The target is a bacterial SCP orthologue domain-containing protein from Actinomycetes.

Target sequence: MKHLHGPELSAEARRGVEKVAPWVRSPDDQPRPPRADVAAAVRLSLKVLEELAPGHSVEVRVPPFGAIQCIAGLEHRRGTPPNVVQCSPLTWLRLVVGEEDFFGSDADTSGTRASSIAEHLPLFRI

Starting nanobody, numbered sequentially along its chain: EVQLVESGGRLVRTGGSLRLSCAASGSTSSLHKMGWFRQAPGKEREVVALIKLSDDRTTHADFVKGRFTISRDNAKNTVYLQMNSLKPEDTAVYYCAAYRKGRRDGYWGQGTQVTVSS

Computed backbone of the complex, before any changes:
């Protein structure tokens, strides 16, 4: 895996997301892209969020393609629920580009701080 | 178009209970989620509870810790927030929100004031 950071990571993530954007914008009207293209878009955009909001207080899971930890603050403590966001690749990518609002989406959330990622969405304007 | 009207906010004592109501009217058959947000003075609006209208699956913010329960009445297009064991920190304007599937923007009511006295 390349060690992409900063502007190069953002540029590569934007290109990956743009490659699948027709489907992300109109999933009922566009063919599903190749699995590798969806995987790249998901993984790169997750890395962008991880870099933008580093930390260990929230886990974002987008099976089957990846997961990250993000958001500053206390890690999960004994006796409290972990902070988790889980969603499909399509839902994740729609949040990334601003086609859905986080709170109105099908993303599954648990824990007090899980919704903190909404402050960082969308990641790209395309 | 959808209009949301909240009601039920008032002054209550610490430890008291309230039930908020949100009546939705207009083109409500396409709504996907409804719920409650709150905003205290000088703070940002925060989610309290959401309900998915297809299956009544709910989520609640951890700060309510079982004290608040969202529910709805499909026959009347009404969503409720039952608020028990109220604390002064629950003082806020409570807003009803509704979302259509796949849409960027939500619909919002004007809000109802809840004030919890010591």
């Amino acid at each position: 895996m390349k060690h992409l950071h900063g502007p190069e990571l953002s540029a590569e993530a934007r290109r990956g997301v743009e490659k699948v954007a027709p489907w992300v914008r109109s999933p009922d009207d566009q063919p599903r892209p190749p699995r590798a293209d969806v995987a790249a878009a998901v993984r790169l955009s997750l890395k962008v969020l991880e870099e933008l909001a580093p930390g260990h207080s929230v886990e974002v899971r987008v099976p089957p393609f990846g997961a990250i930890q993000c958001i500053a603050g206390l890690e999960h403590r004994r006796g409290t629920p972990p902070n988790v966001v889980q969603c499909s690749p399509l839902t994740w990518l729609r949040l990334v580009v601003g086609e859905e609002d986080f709170f109105g989406s099908d993303a599954d959330t648990s824990g007090t701080r899980a919704s903190s990622i909404a402050e960082h969405l969308p990641l790209f304007r395309i | 178009e959808v209009q949301l009207v909240e009601s039920g906010g008032r002054l209550v004592r610490t430890g008291g209970s309230l039930r908020l109501s949100c009546a939705a009217s207009g083109s409500t058959s396409s709504l996907h989620k409804m719920g409650w947000f709150r905003q205290a003075p000088g703070k940002e609006r925060e989610v309290v509870a959401l309900i998915k209208l297809s299956d009544d699956r709910t989520t609640h913010a951890d700060f309510v810790k079982g004290r608040f329960t969202i529910s709805r009445d499909n026959a009347k297009n009404t969503v409720y927030l039952q608020m028990n064991s109220l604390k002064p920190e629950d003082t806020a304007v409570y807003y009803c929100a509704a979302y259509r599937k796949g849409r960027r923007d939500g619909y919002w009511g004007q809000g109802t004031q809840v004030t919890v006295s010591s």

Nothing here has been measured; every structure and every outcome is a computed prediction.

Is H32->R, in the binder's CDR1, a good idea or a bad idea for binding? A bad idea: predicted binding drops. Binder H32 hydrogen-bonds to target D106 and to the backbone of target G104, whereas the arginine variant cannot be placed reliably on the target. A positive charge might seem attractive beside an aspartate, but a long, flexible side chain probably fits here less well than a ring. The starting sequence remains the working design.

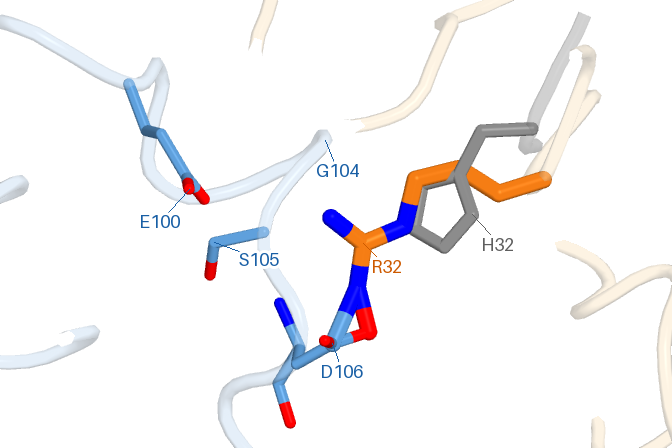
H32->R beside target E100, G104, S105 and D106, with the old side chain in gray, the new one in orange and the target's residues in blue. The close-ups each come from a single predicted structure, whose polar contacts are dashed; the text follows the consensus of the predictions, so the two can differ.

Does L50->F, in CDR2, damage binding to the target? It does; predicted binding suffers badly, and the mutation is dropped. Binder L50 rests against target F103, as do the binder's F37, V47 and Y99. With phenylalanine, no dependable complex emerges. The likely reason is crowding, since the larger side chain would need space that the target's ring already fills.

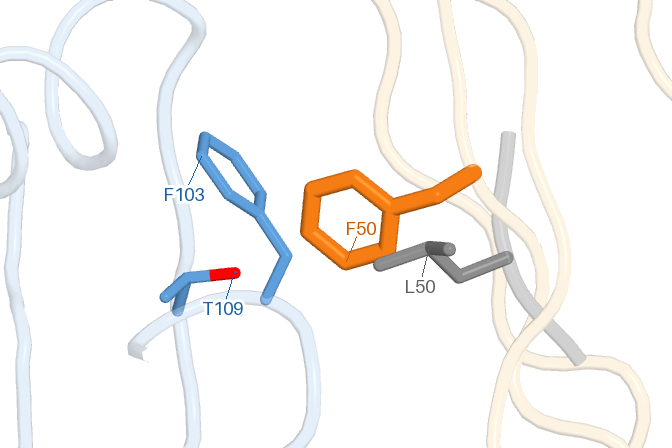
L50->F shown with target F103 and T109.

How should Y99->F, in CDR3, be ranked against the working design? Below it in predicted binding, so tyrosine stays. Either ring lies against target D101, F103 and G104, and the variant even adds a contact between binder H32 and target G104. The contacts do not explain the loss, though the missing hydroxyl is the only chemical difference.

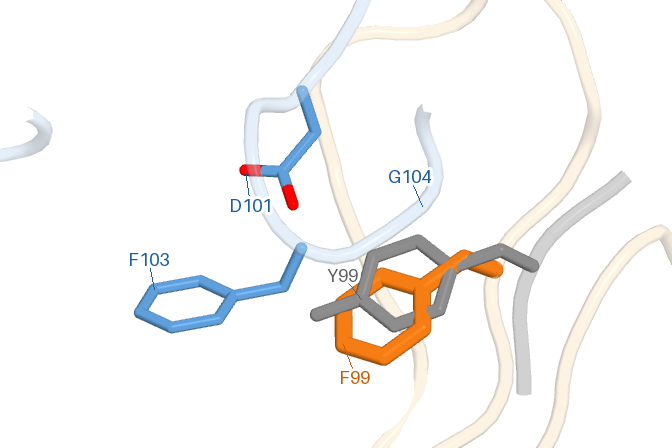
Y99->F shown with target D101, F103 and G104.

Compared with the working design, does K101->G in CDR3 improve binding? No, predicted binding declines, and the mutation is set aside. Binder K101 only grazes target D106, yet with glycine the binding arrangement becomes uncertain. Glycine removes the side chain and loosens the backbone, which may make it harder for the loop to hold its shape.

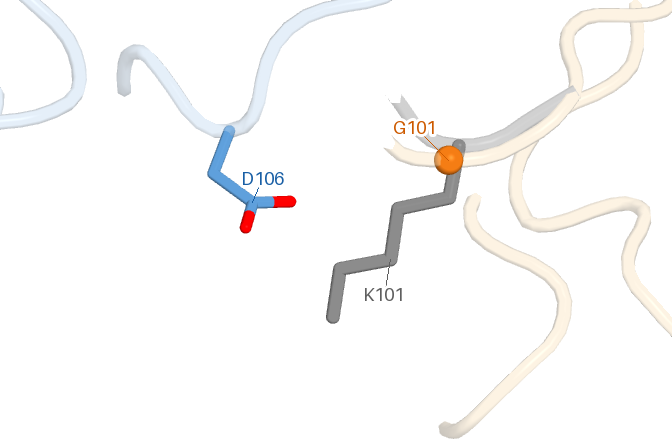
K101->G shown with target D106.

Would one anticipate R104->K, also in CDR3, to bind less well than the working design? No; the prediction is for better binding, and the mutation is carried forward. Binder R104 sits close to target R125, putting two positive charges together. Lysine instead lies against target E99, forming a salt bridge and a hydrogen bond between the two backbones. The charge is unchanged, so the gain plausibly comes from where the residue settles.

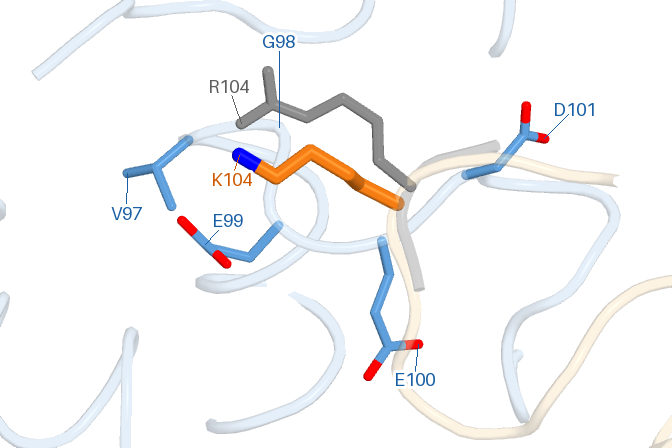
R104->K shown with target V97, G98, E99, E100 and D101.

What is the expected affinity change for K104->E at that same position? A large decrease, so lysine stays. Binder K104 has its salt bridge, packing and backbone hydrogen bond with target E99, while the glutamate variant finds no convincing fit. It is probably repelled by the target's acidic run of E99, E100 and D101.

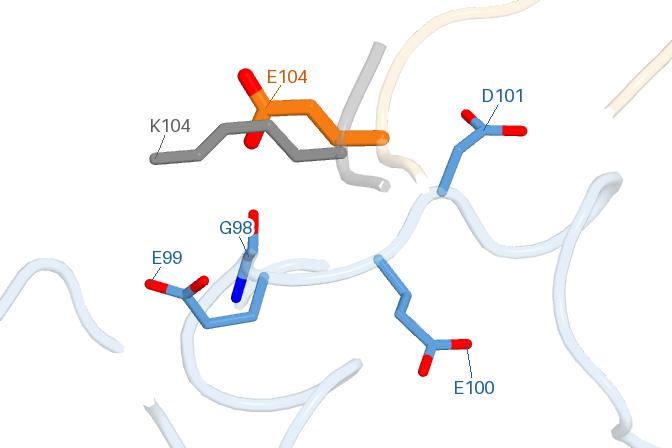
K104->E shown with target G98, E99, E100 and D101.

Is R103->K, next door in CDR3, a good idea or a bad one? Neither, really: predicted binding holds steady, and the working design keeps arginine. Both side chains only skim target E99, E100 and D101. The swap preserves a positive charge near these acids, and there seems to be no close fit for it to improve or spoil.

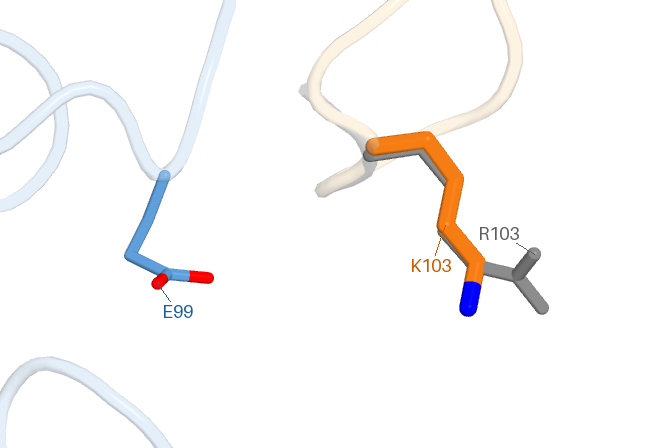
R103->K shown with target E99.

Does K104->P damage binding? It doesn't; modelled binding is stable, though without a gain the mutation is not adopted. Proline still rests against target E99 but gives up lysine's salt bridge and backbone hydrogen bond. Elsewhere, binder K52 gains a salt bridge to target D106. That bridge, or a stiffer loop, may make up the difference. Either way, binder position 104 does not appear to need a positive charge.

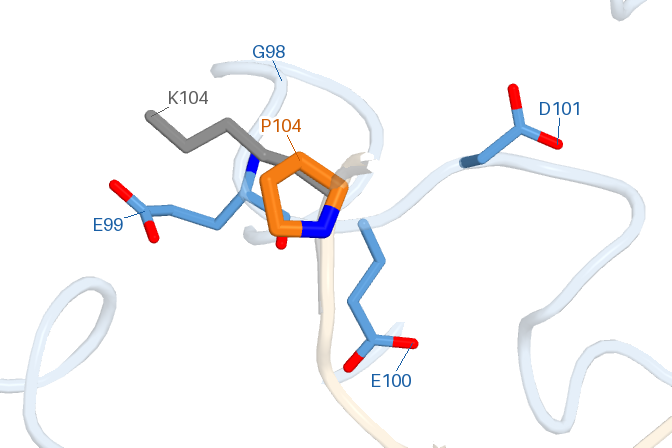
K104->P shown with target G98, E99, E100 and D101.

Where does K101->L rank against the working design? Above it in predicted binding, so leucine is carried forward alongside K104. Going into this trial, binder K101 forms a salt bridge with target D106, and leucine trades that for packing against target S105 and D106.

The neighbours adjust too. Binder R103 gains a backbone hydrogen bond with target D101, binder H32 moves its hydrogen bond from target D106 to the backbone of S105, and binder K33 stops packing against target G104. A salt bridge can be worth little when water competes for both charges, so a snug fit may count for more here.

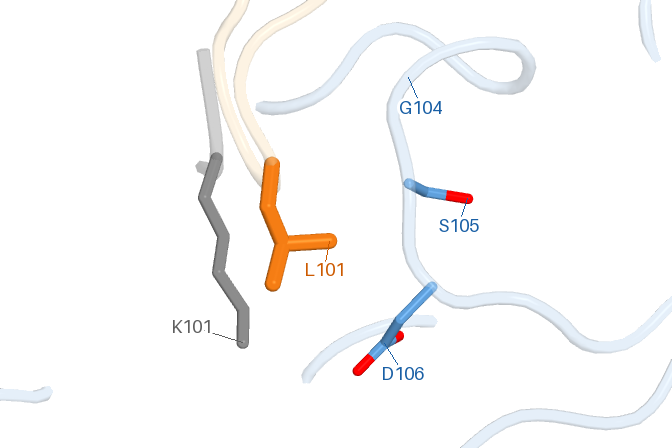
K101->L shown with target G104, S105 and D106.

Does the R100->H version bind better than the working design? No, predicted binding is on a par, and arginine is retained. At this CDR3 position either residue makes only glancing contact with target G104. The side chain probably contributes little to the interface, even though it sits between two binder residues that do.

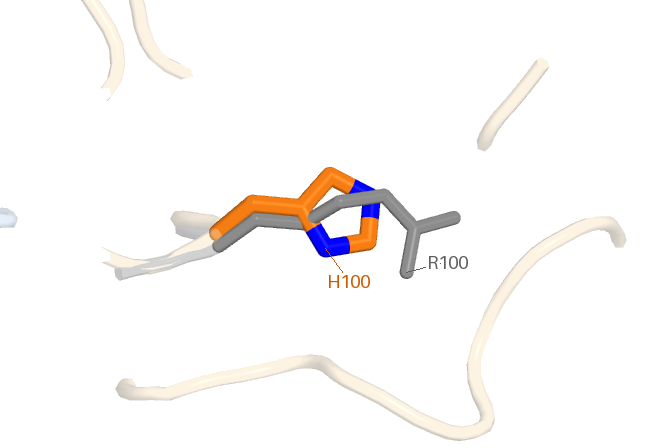
R100->H, with no target residue close enough to be drawn.

With L101 and K104 now in the binder, would one anticipate Y99->F to bind less well than the working design? Yes, weaker binding is again predicted, and tyrosine stays. Phenylalanine meets the same target residues, D101, F103 and G104, so the contacts still offer no explanation. Seeing the loss in two backgrounds strengthens the inference that the hydroxyl matters.

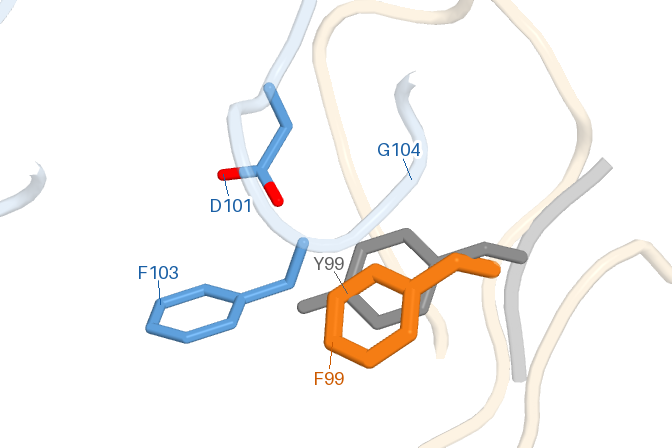
Y99->F in this later trial, shown with target D101, F103 and G104.

What affinity change is expected for T59->I, in CDR2? None to speak of, so the working design is unchanged. Binder T59 lies at the edge of contact with target T109, and isoleucine does the same. Making a side chain more hydrophobic presumably earns little when it has so little surface to bury.

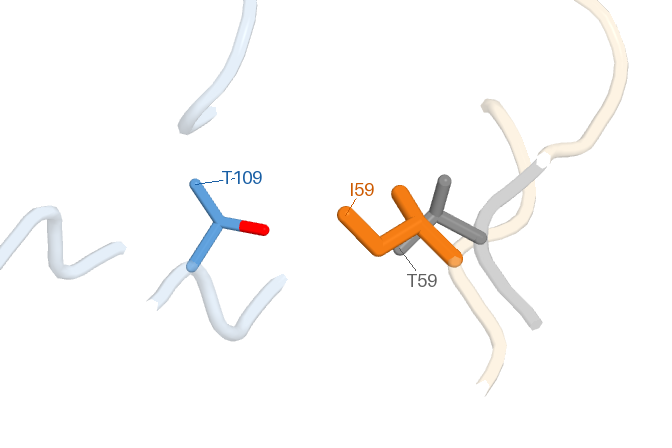
T59->I shown with target T109.

Is Y99->K a good idea or a bad idea for binding? A very bad one: predicted binding falls steeply, and the mutation is discarded. Binder Y99 spreads its ring across target D101, F103 and G104, while the lysine variant has no well-defined position on the target. Lysine could in principle pair with the aspartate, but a thin, charged chain seems a poor substitute for a broad aromatic face.

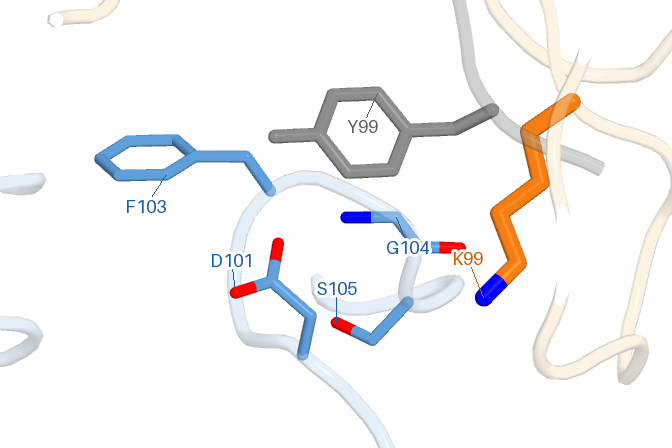
Y99->K shown with target D101, F103, G104 and S105.

Does H32->Y, back in CDR1, harm binding? It doesn't; predicted binding improves, and tyrosine joins the working design. Binder H32 has a hydrogen bond to the backbone of target S105, which tyrosine exchanges for packing against target G104 and D106. Glycine leaves the target's backbone exposed, and a larger flat ring may cover it better. That reading also fits the earlier loss with arginine, which is large but has no ring.

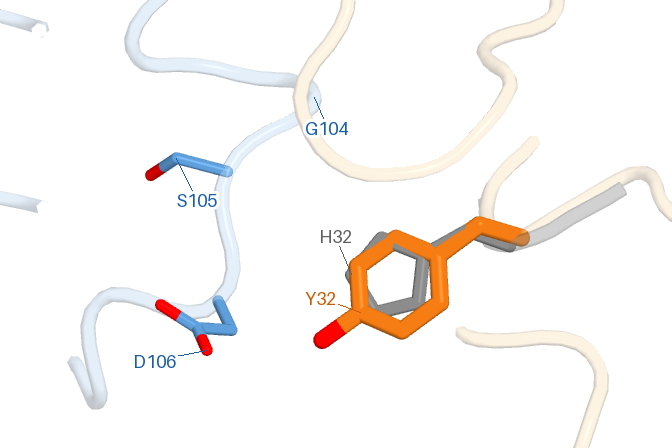
H32->Y shown with target G104, S105 and D106.

How should Y99->N be ranked against the working design? Far below it in predicted binding, so tyrosine is kept. In place of the ring's contacts with target D101, F103 and G104, there is no trustworthy model of the complex. Asparagine can form hydrogen bonds but is much smaller, which suggests that polarity alone cannot do tyrosine's job.

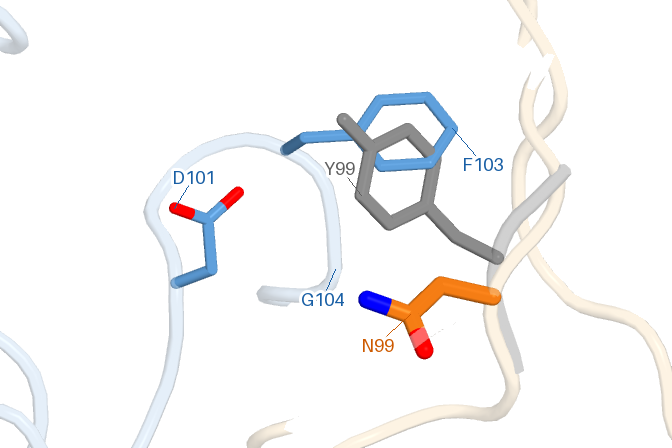
Y99->N shown with target D101, F103 and G104.

Compared with the working design, does L101->D improve binding? No, predicted binding declines sharply, and leucine stays. Binder L101 nestles against target S105 and D106, whereas the aspartate variant cannot be positioned with any assurance. Aspartate branches much as leucine does, but it removes nonpolar surface and would bring a negative charge up to target D106, making repulsion a likely cause.

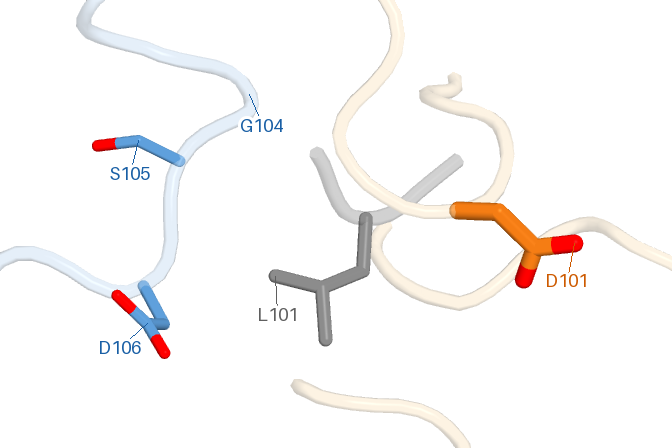
L101->D shown with target G104, S105 and D106.

The best design of the series is therefore H32->Y + K101->L + R104->K. Its predicted binding is far better than that of the starting nanobody, and its interface is modelled with confidence.

Final sequence: EVQLVESGGRLVRTGGSLRLSCAASGSTSSLYKMGWFRQAPGKEREVVALIKLSDDRTTHADFVKGRFTISRDNAKNTVYLQMNSLKPEDTAVYYCAAYRLGRKDGYWGQGTQVTVSS

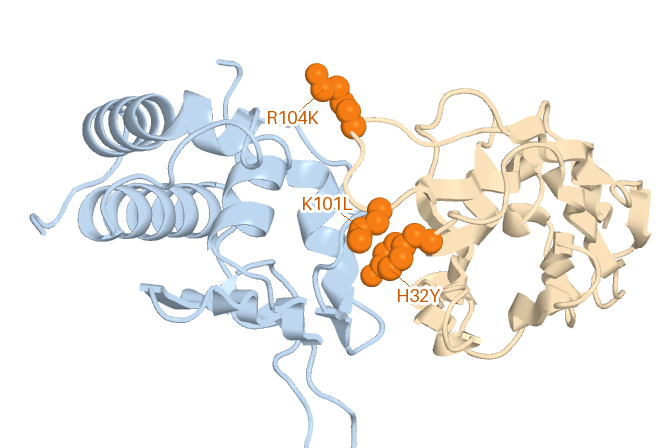
The whole final complex, with the target in pale blue, the binder in pale orange and the side chains that differ from the start as orange spheres.

Against this target, the predictions favor a binder that fits closely around the loop from E99 to D106. Target F103 is met by the binder's F37, V47, L50 and Y99, while binder K33 hydrogen-bonds to its backbone. In this cluster, leucine is preferred to the bulkier phenylalanine at position 50, and position 99 does best with both the ring and the hydroxyl of tyrosine. Along target G104 to D106, the predictions reward packing, from a tyrosine at binder position 32 and a leucine at 101.

Polar contacts surround this core. Binder position 104 is best served by a residue that lies against target E99, either lysine with its salt bridge or, about equally, proline. The backbone of binder G102 bonds to target R94 and G104, and that of binder R103 to target D101. Binder R57 pairs with target D108, and binder D62 meets target T112 and R113, though no trial tests what those contacts are worth. Binder positions 59, 100 and 103 each tolerate the one substitution tried.

The predictions argue against acidic residues at binder positions 101 and 104, which face the target's own acids, and against glycine at 101, arginine at 32 or 104, extra bulk at 50 and loss of the tyrosine at 99. Acidic as this part of the target is, adding positive charge at binder position 32 or 99 lowers predicted binding, so a side chain's shape deserves as much attention as its charge.